Redesigning a nanobody against an archaeal HTH domain-containing protein

The target is the HTH domain-containing protein from Candidatus Aenigmatarchaeota archaeon, possibly a single domain of it, and the binder is a nanobody.

Target sequence: MKNNFRERILELLKSRPDGLTILDISIQLRANRNTITKYIYELSGAGVINQRRIGVAKLCSLSKYARRDK

Starting nanobody sequence: QVQLQESGGGLVQAGGSLRLSCAASGRTSSIKMIGWFRQAPGKEREFVATVVWSVDITVYADFVKGRFTLSRDNAKNMVYLQMNSLKPEDTAVYYCGAQTSWTNKPIPANYDYWGQGTQVTVSS

Residues are numbered sequentially along each chain as shown, not by an antibody scheme. No laboratory measurement stands behind what follows: the structures are computed, and each effect was called from a structure prediction model's interface score.

The site on the target has three parts. One helix presents Arg6, Glu7, Leu10, Glu11 and Lys14. A second helical stretch brings Glu42, Leu43, Gly45 and Ala46, and runs into a loop with Gly47 and Val48. Leu62, on a strand, leads into the segment from Ser63 to Lys70, which is rich in basic residues. The surface therefore mixes greasy patches with charges of both signs. The nanobody meets it with all three CDRs and some framework residues. Each round below changes the working design, meaning the best design so far.

Round 1. Introduce T103S and what you get is no predicted shift in binding, so the working design stays as it is. Thr103 sits in CDR3, where it only grazes the target's Glu42 and Ala46. Ser103 keeps a faint touch on Ala46 alone. The two side chains are both small and carry a hydroxyl, and a position with so little contact probably has little to lose from the swap.

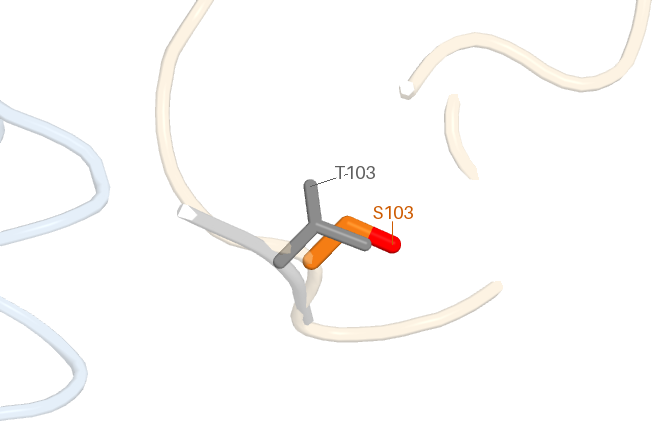
Close-up of T103S, with the old side chain in gray and the new one in orange; the target would be blue, but none of its residues is close enough to be drawn. Only one of the repeated predictions is pictured each time, with dashes for its possible hydrogen bonds; the text follows the consensus of the predictions, so the two can differ.

Round 2. Per the model, binding after P106Y, relative to the working design, moves neither up nor down, and Pro106 is kept. This CDR3 proline lies lightly against the target's Ala46 and Ala66. Tyr106 makes firmer contact with Ala66, and the neighboring Lys105 gains hydrogen bonds to Ala46 and Gly47. Meanwhile Met33 and Val59 both lose their contact with Val48. The gains and losses may simply offset each other.

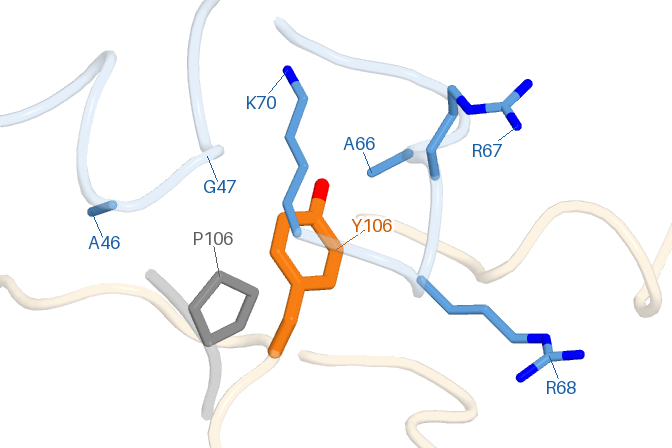
Close-up of P106Y, with target residues Ala46, Gly47, Ala66, Arg67, Arg68 and Lys70.

Round 3. S54F leaves the nanobody a weaker binder by prediction, and it is not kept. Ser54, in CDR2, is a small polar residue that just reaches the target's Glu7. The model cannot place Phe54 with confidence, so there are no new contacts to read. A plausible reason is that a large, greasy ring has little to gain beside a charged glutamate.

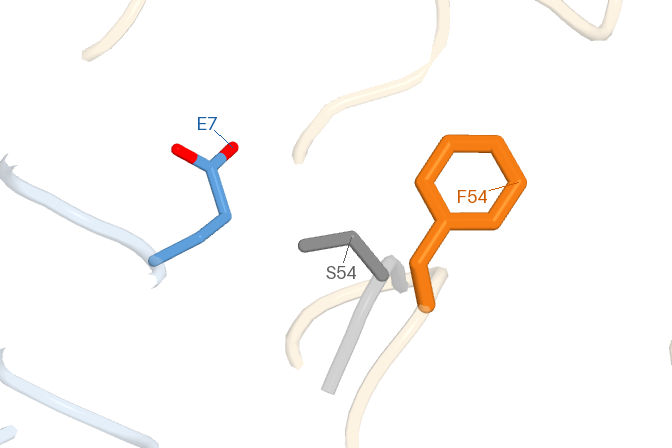
Close-up of S54F, laid onto the earlier design's pose, with target residue Glu7.

Round 4. Introduce I57A and what you get is no predicted shift in binding, so Ile57 remains. In CDR2, Ile57 rests against Leu10, Lys14 and Leu62 of the target. Ala57 is much shorter and retains only a slight touch on Leu62. On contacts alone one would expect a penalty, and the contacts do not explain why none appears.

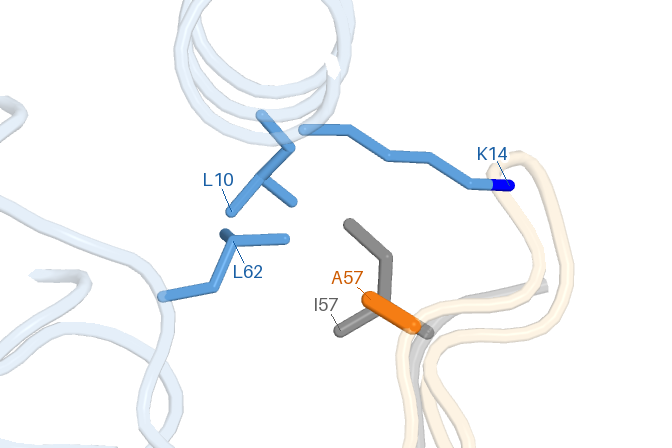
Close-up of I57A, with target residues Leu10, Lys14 and Leu62.

Round 5. Per the model, binding after I57V, relative to the working design, moves upward, and Val57 is carried forward. Valine is one carbon shorter than isoleucine and just as hydrophobic. It gives up the contact with the target's Leu10 but still packs against Lys14 and Leu62. Val57 may be a better fit in size, lying between isoleucine and alanine, though the contact list by itself does not show where the gain comes from.

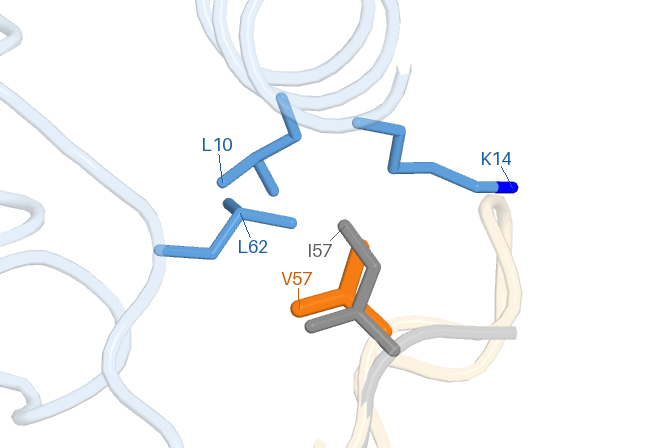
Close-up of I57V, with target residues Leu10, Lys14 and Leu62.

Round 6. M33F + S54N leaves the nanobody a stronger binder by prediction, and both mutations enter the working design. In CDR1, Met33 already packs on the target's Val48, and Phe33 does the same with an aromatic ring. In CDR2, Ser54 barely reached Glu7, whereas Asn54 packs against it and hydrogen-bonds to it, a natural match between a polar side chain and a charged one. Elsewhere, Trp102 now also touches Leu10, and Lys105 forms a salt bridge with Asp69. The two mutations arrived together, so the predicted gain cannot be divided between them.

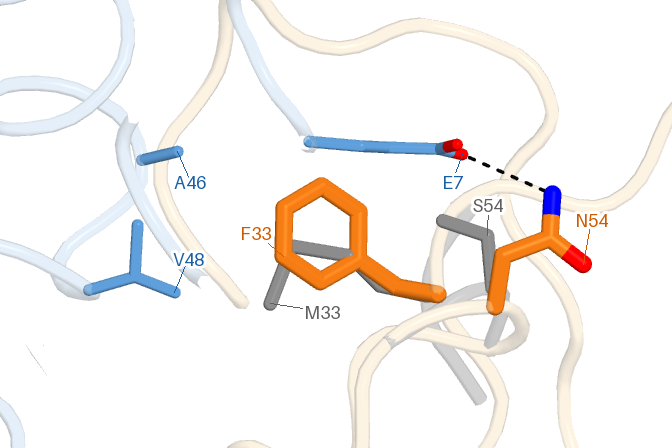
Close-up of M33F + S54N, with target residues Glu7, Ala46 and Val48.

Round 7. Introduce P106N and what you get is a predicted improvement in binding, so Asn106 joins the working design. Pro106 made only light contact with Ala46 and Ala66. The side chain of Asn106 packs on the target's Lys70 and hydrogen-bonds to its backbone, something proline's side chain cannot do. Lys105 loses its salt bridge with Asp69 but gains a backbone hydrogen bond with Ala46. The new polar contact at Lys70 is the likeliest source of the gain, and Tyr106 in round 2 showed no such bond.

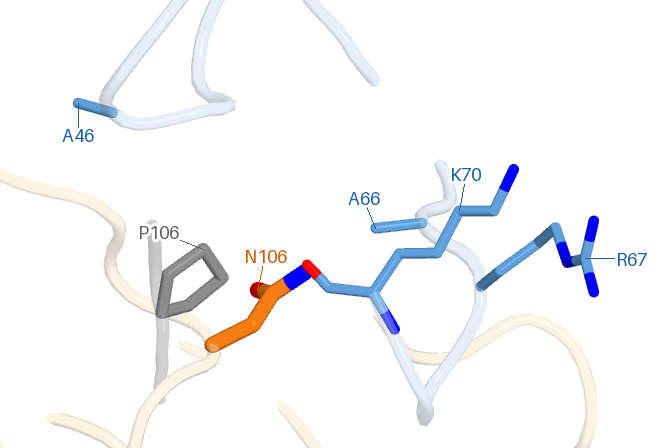
Close-up of P106N, with target residues Ala46, Ala66, Arg67 and Lys70.

Round 8. Per the model, binding after W102H, relative to the working design, moves sharply downward, and Trp102 stays. This CDR3 tryptophan covers a broad stretch of the target: Arg6, Glu7, Leu10, Glu42 and Leu43. His102 is smaller and more polar, and the model gives it no dependable position. The probable cost is the loss of a large hydrophobic surface over the two leucines.

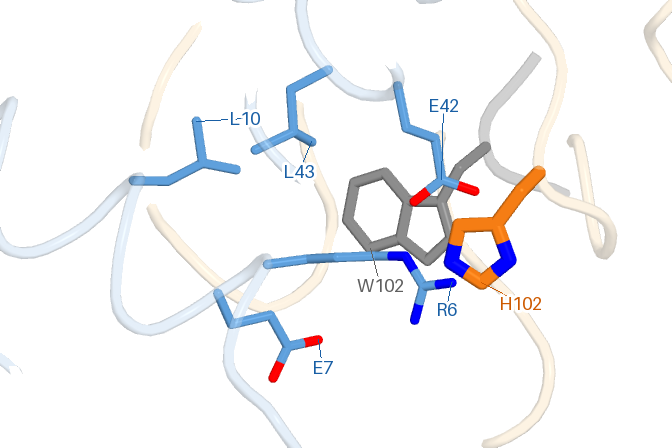
Close-up of W102H, laid onto the earlier design's pose, with target residues Arg6, Glu7, Leu10, Glu42 and Leu43.

Round 9. V59W leaves the nanobody an equally good binder by prediction, and Val59 is retained. In CDR2, Val59 packs on the target's Val48, Ser63 and Tyr65. Trp59 still covers Val48 and Tyr65 and adds a hydrogen bond to Ser63. Next to it, however, Tyr60 loses its packing on Tyr65 and its backbone hydrogen bonds with Lys64 and Ala66. The larger side chain seems to gain in one place what its neighbor gives up.

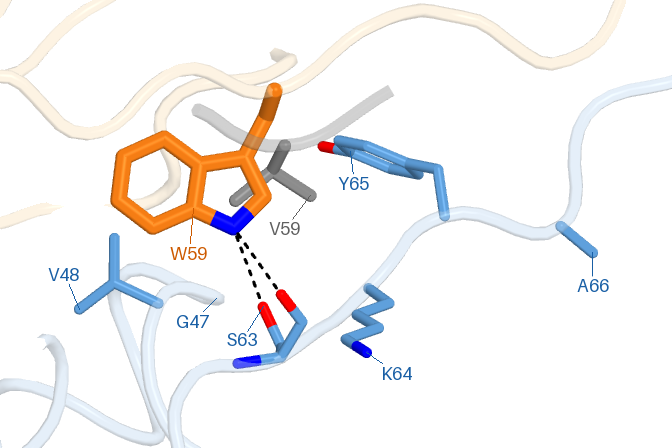
Close-up of V59W, with target residues Gly47, Val48, Ser63, Lys64, Tyr65 and Ala66.

Round 10. Introduce N104Y and what you get is a large predicted decline in binding, so Asn104 stays. Asn104, in CDR3, only brushes Gly45, Ala46 and Lys70 of the target. Tyr104 packs properly on Gly45 and Ala46, yet Lys105 beside it loses its contact with Val48. One lost contact hardly accounts for so large a drop. The added bulk may disturb how the loop sits, but that is a guess.

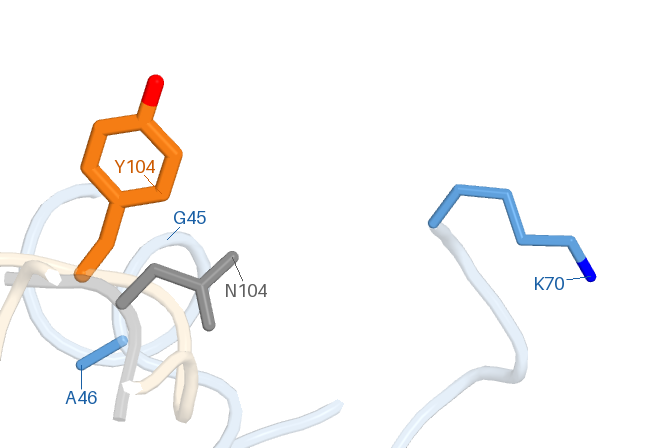
Close-up of N104Y, with target residues Gly45, Ala46 and Lys70.

Round 11. Per the model, binding after V55K, relative to the working design, moves far downward, and Val55 is kept. Val55 sits in CDR2 against the target's Glu7, Leu10 and Glu11. Lys55 does find a salt bridge with Glu11, but it no longer touches Leu10. Around it, Asn54 loses its contacts with Glu7, and Val57 comes away from Lys14. The likely lesson is that a single charge pair does not repay the loss of a compact hydrophobic contact.

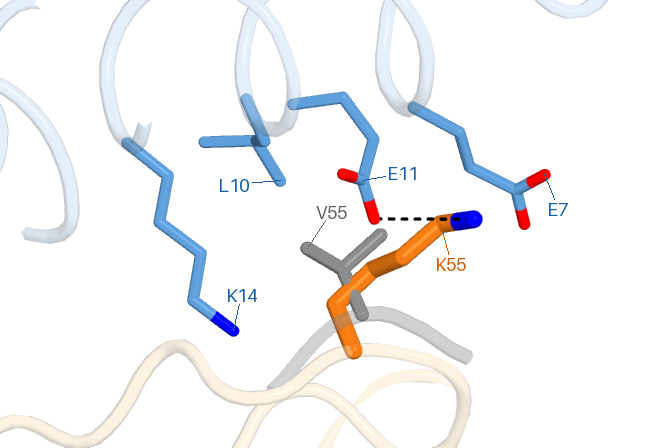
Close-up of V55K, with target residues Glu7, Leu10, Glu11 and Lys14.

Round 12. V52F + N106Q leaves the nanobody a much weaker binder by prediction, and neither mutation is kept. In CDR2, Val52 packs on the target's Leu10, and Phe52 reaches Glu7 as well. In CDR3, Gln106 packs on Ala66 and loses the hydrogen bond that Asn106 made to the backbone of Lys70. Gln carries the same amide on a longer chain, so reach may matter here. With two changes made at once, the blame cannot be assigned to either.

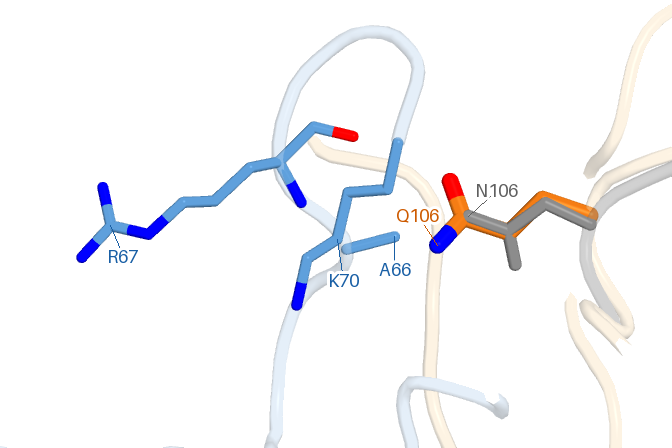
Close-up of N106Q, with target residues Ala66, Arg67 and Lys70.

Round 13. Introduce F33W + W102M and what you get is a large predicted decline in binding, so the working design stands. Phe33 packs on the target's Ala46 and Val48, while Trp102 spans Arg6, Glu7, Leu10, Glu42 and Leu43. Neither Trp33 nor Met102 is placed with confidence. Methionine is hydrophobic but lacks tryptophan's broad aromatic face, which may be part of the cost. The share due to each mutation is unknown.

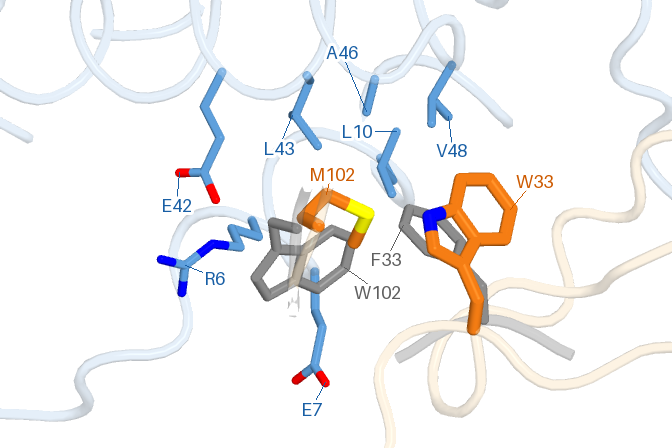
Close-up of F33W + W102M, with target residues Arg6, Glu7, Leu10, Glu42, Leu43, Ala46 and Val48.

Round 14. Per the model, binding after F33W + T103L, relative to the working design, moves far downward, and both mutations are dropped. This time Trp33 is placed, packing on the target's Val48 but no longer on Ala46. Leu103 makes the same faint touch on Ala46 that Thr103 did. Val59 and Lys105 also lose contacts, with Ser63 and Val48 respectively. Trp33 may be too large for the space Phe33 fills, but the pairing leaves that unproven.

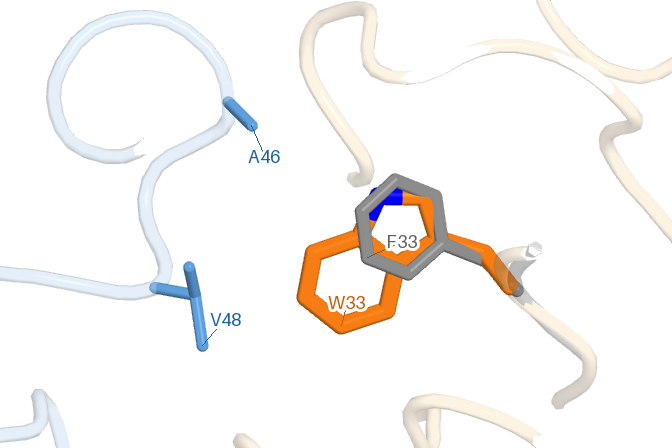
Close-up of F33W, with target residues Ala46 and Val48.

Round 15. W102E leaves the nanobody a much weaker binder by prediction, and Trp102 stays. The tryptophan's neighbors on the target include two leucines and two glutamates, Glu7 and Glu42. The model finds no trustworthy position for Glu102. A small, negatively charged side chain gives up the aromatic surface and would probably be repelled by those glutamates, even with Arg6 nearby.

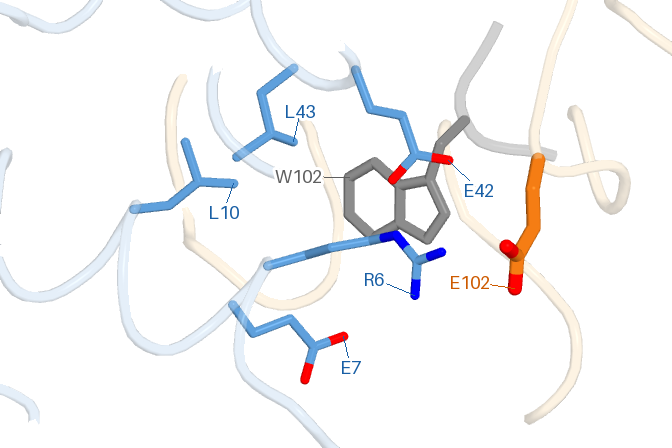
Close-up of W102E, laid onto the earlier design's pose, with target residues Arg6, Glu7, Leu10, Glu42 and Leu43.

Round 16. Introduce V52L + W102Y and what you get is a large predicted decline in binding, so neither is carried forward. Leu52 keeps the contact with the target's Leu10 and adds Val48. Tyr102 is still aromatic and still packs on Arg6, Glu42 and Leu43, but it loses Glu7 and Leu10. Tyrosine's smaller, more polar side chain is a reasonable suspect, although Leu52 was not tested apart from it.

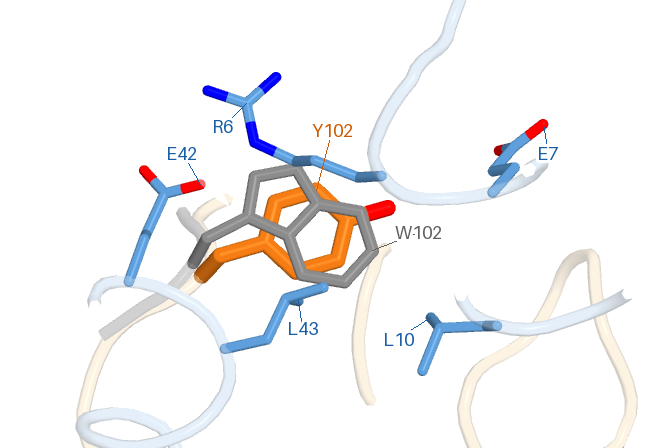
Close-up of W102Y, with target residues Arg6, Glu7, Leu10, Glu42 and Leu43.

Round 17. Per the model, binding after V55T, relative to the working design, moves downward, and Val55 is kept. Threonine is close to valine in size and shape but puts a hydroxyl where valine has a methyl group. Thr55 holds on to the target's Glu7 and loses Leu10 and Glu11. Val57 and Trp102 also lose some of their contacts on the same helix. The added polarity probably suits the spot by Leu10 poorly.

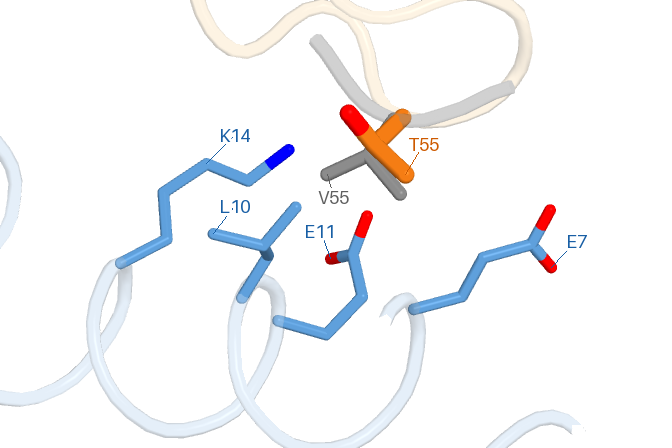
Close-up of V55T, with target residues Glu7, Leu10, Glu11 and Lys14.

Round 18. F33Y leaves the nanobody a weaker binder by prediction, and Phe33 remains. Tyrosine is phenylalanine with a hydroxyl added to the ring. Tyr33 still packs on the target's Val48 but no longer on Ala46. The extra polar group is probably unwelcome against these two small hydrophobic residues.

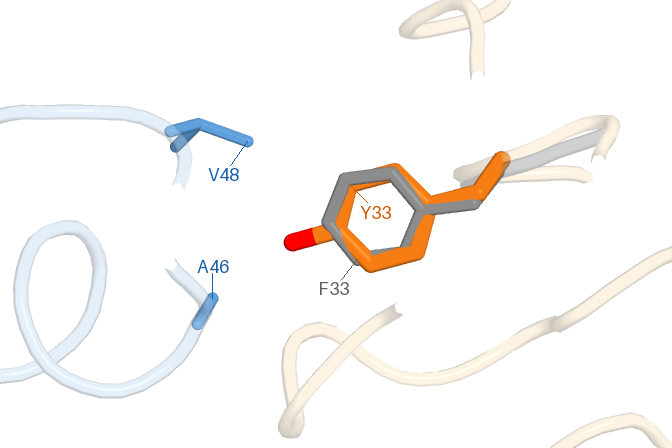
Close-up of F33Y, with target residues Ala46 and Val48.

Round 19. Introduce V55K + T103I and what you get is a large predicted decline in binding, so the working design is unchanged. Neither Lys55 nor Ile103 is placed with confidence, which leaves no new contacts to interpret. V55K alone brought a similarly large predicted loss in round 11, so it could account for this result. What T103I adds, if anything, cannot be told.

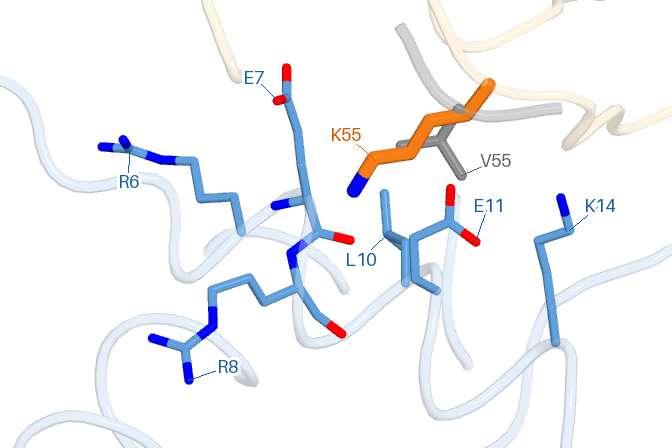
Close-up of V55K, laid onto the earlier design's pose, with target residues Arg6, Glu7, Arg8, Leu10, Glu11 and Lys14.

The best design overall is the one standing after round 7, which carries M33F, S54N, I57V and P106N. It is predicted to bind far better than the starting nanobody, though the model is only moderately confident in the interface.

Final nanobody sequence: QVQLQESGGGLVQAGGSLRLSCAASGRTSSIKFIGWFRQAPGKEREFVATVVWNVDVTVYADFVKGRFTLSRDNAKNMVYLQMNSLKPEDTAVYYCGAQTSWTNKNIPANYDYWGQGTQVTVSS

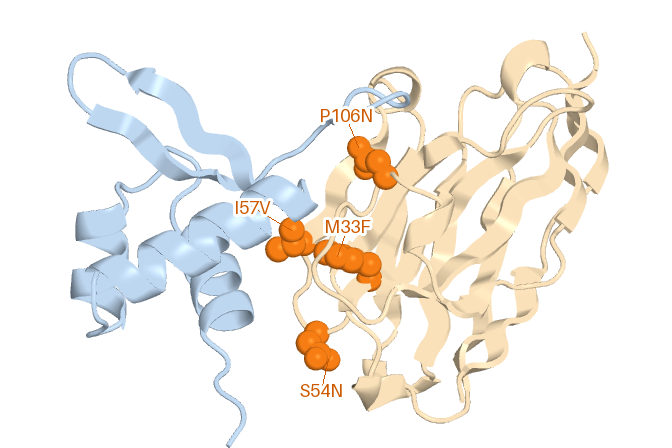
The whole final complex, with the target in pale blue, the nanobody in pale orange, and the side chains that differ from the start as orange spheres.

What does this target want from a binder? The predictions favor a large aromatic anchor, Trp102, over Arg6, Leu10, Glu42 and Leu43. His and Glu each fail there alone, while Met and Tyr fail in company with other changes. Beside it, position 55 calls for a compact hydrophobic residue against Leu10: Val is favored over both Thr and Lys, even though Lys gains a salt bridge.

At position 33, Phe suits Ala46 and Val48. Tyr is predicted to be worse, Trp appears only in losing pairs, and the gain over Met came together with S54N. At position 57, Val is favored over Ile, which Ala merely matches. Val52 also covers Leu10, but its larger replacements were never tested alone.

Polar side chains earn their place at the edges. Asn106 is favored for its hydrogen bond to the backbone of Lys70; Pro and Tyr do less well, and Gln was tried only in a pair. Asn54 suits Glu7, with the doubt that it arrived alongside M33F, while Phe54 is disfavored even against the original Ser.

Position 59 accepts Val or Trp, and position 103 accepts Ser in place of Thr. The things to avoid are a smaller or charged replacement for Trp102, polarity at position 55, and a bulky Tyr at position 104. More contact is no guarantee of a better prediction: Tyr104 touches more of the target than Asn104 and still fares far worse.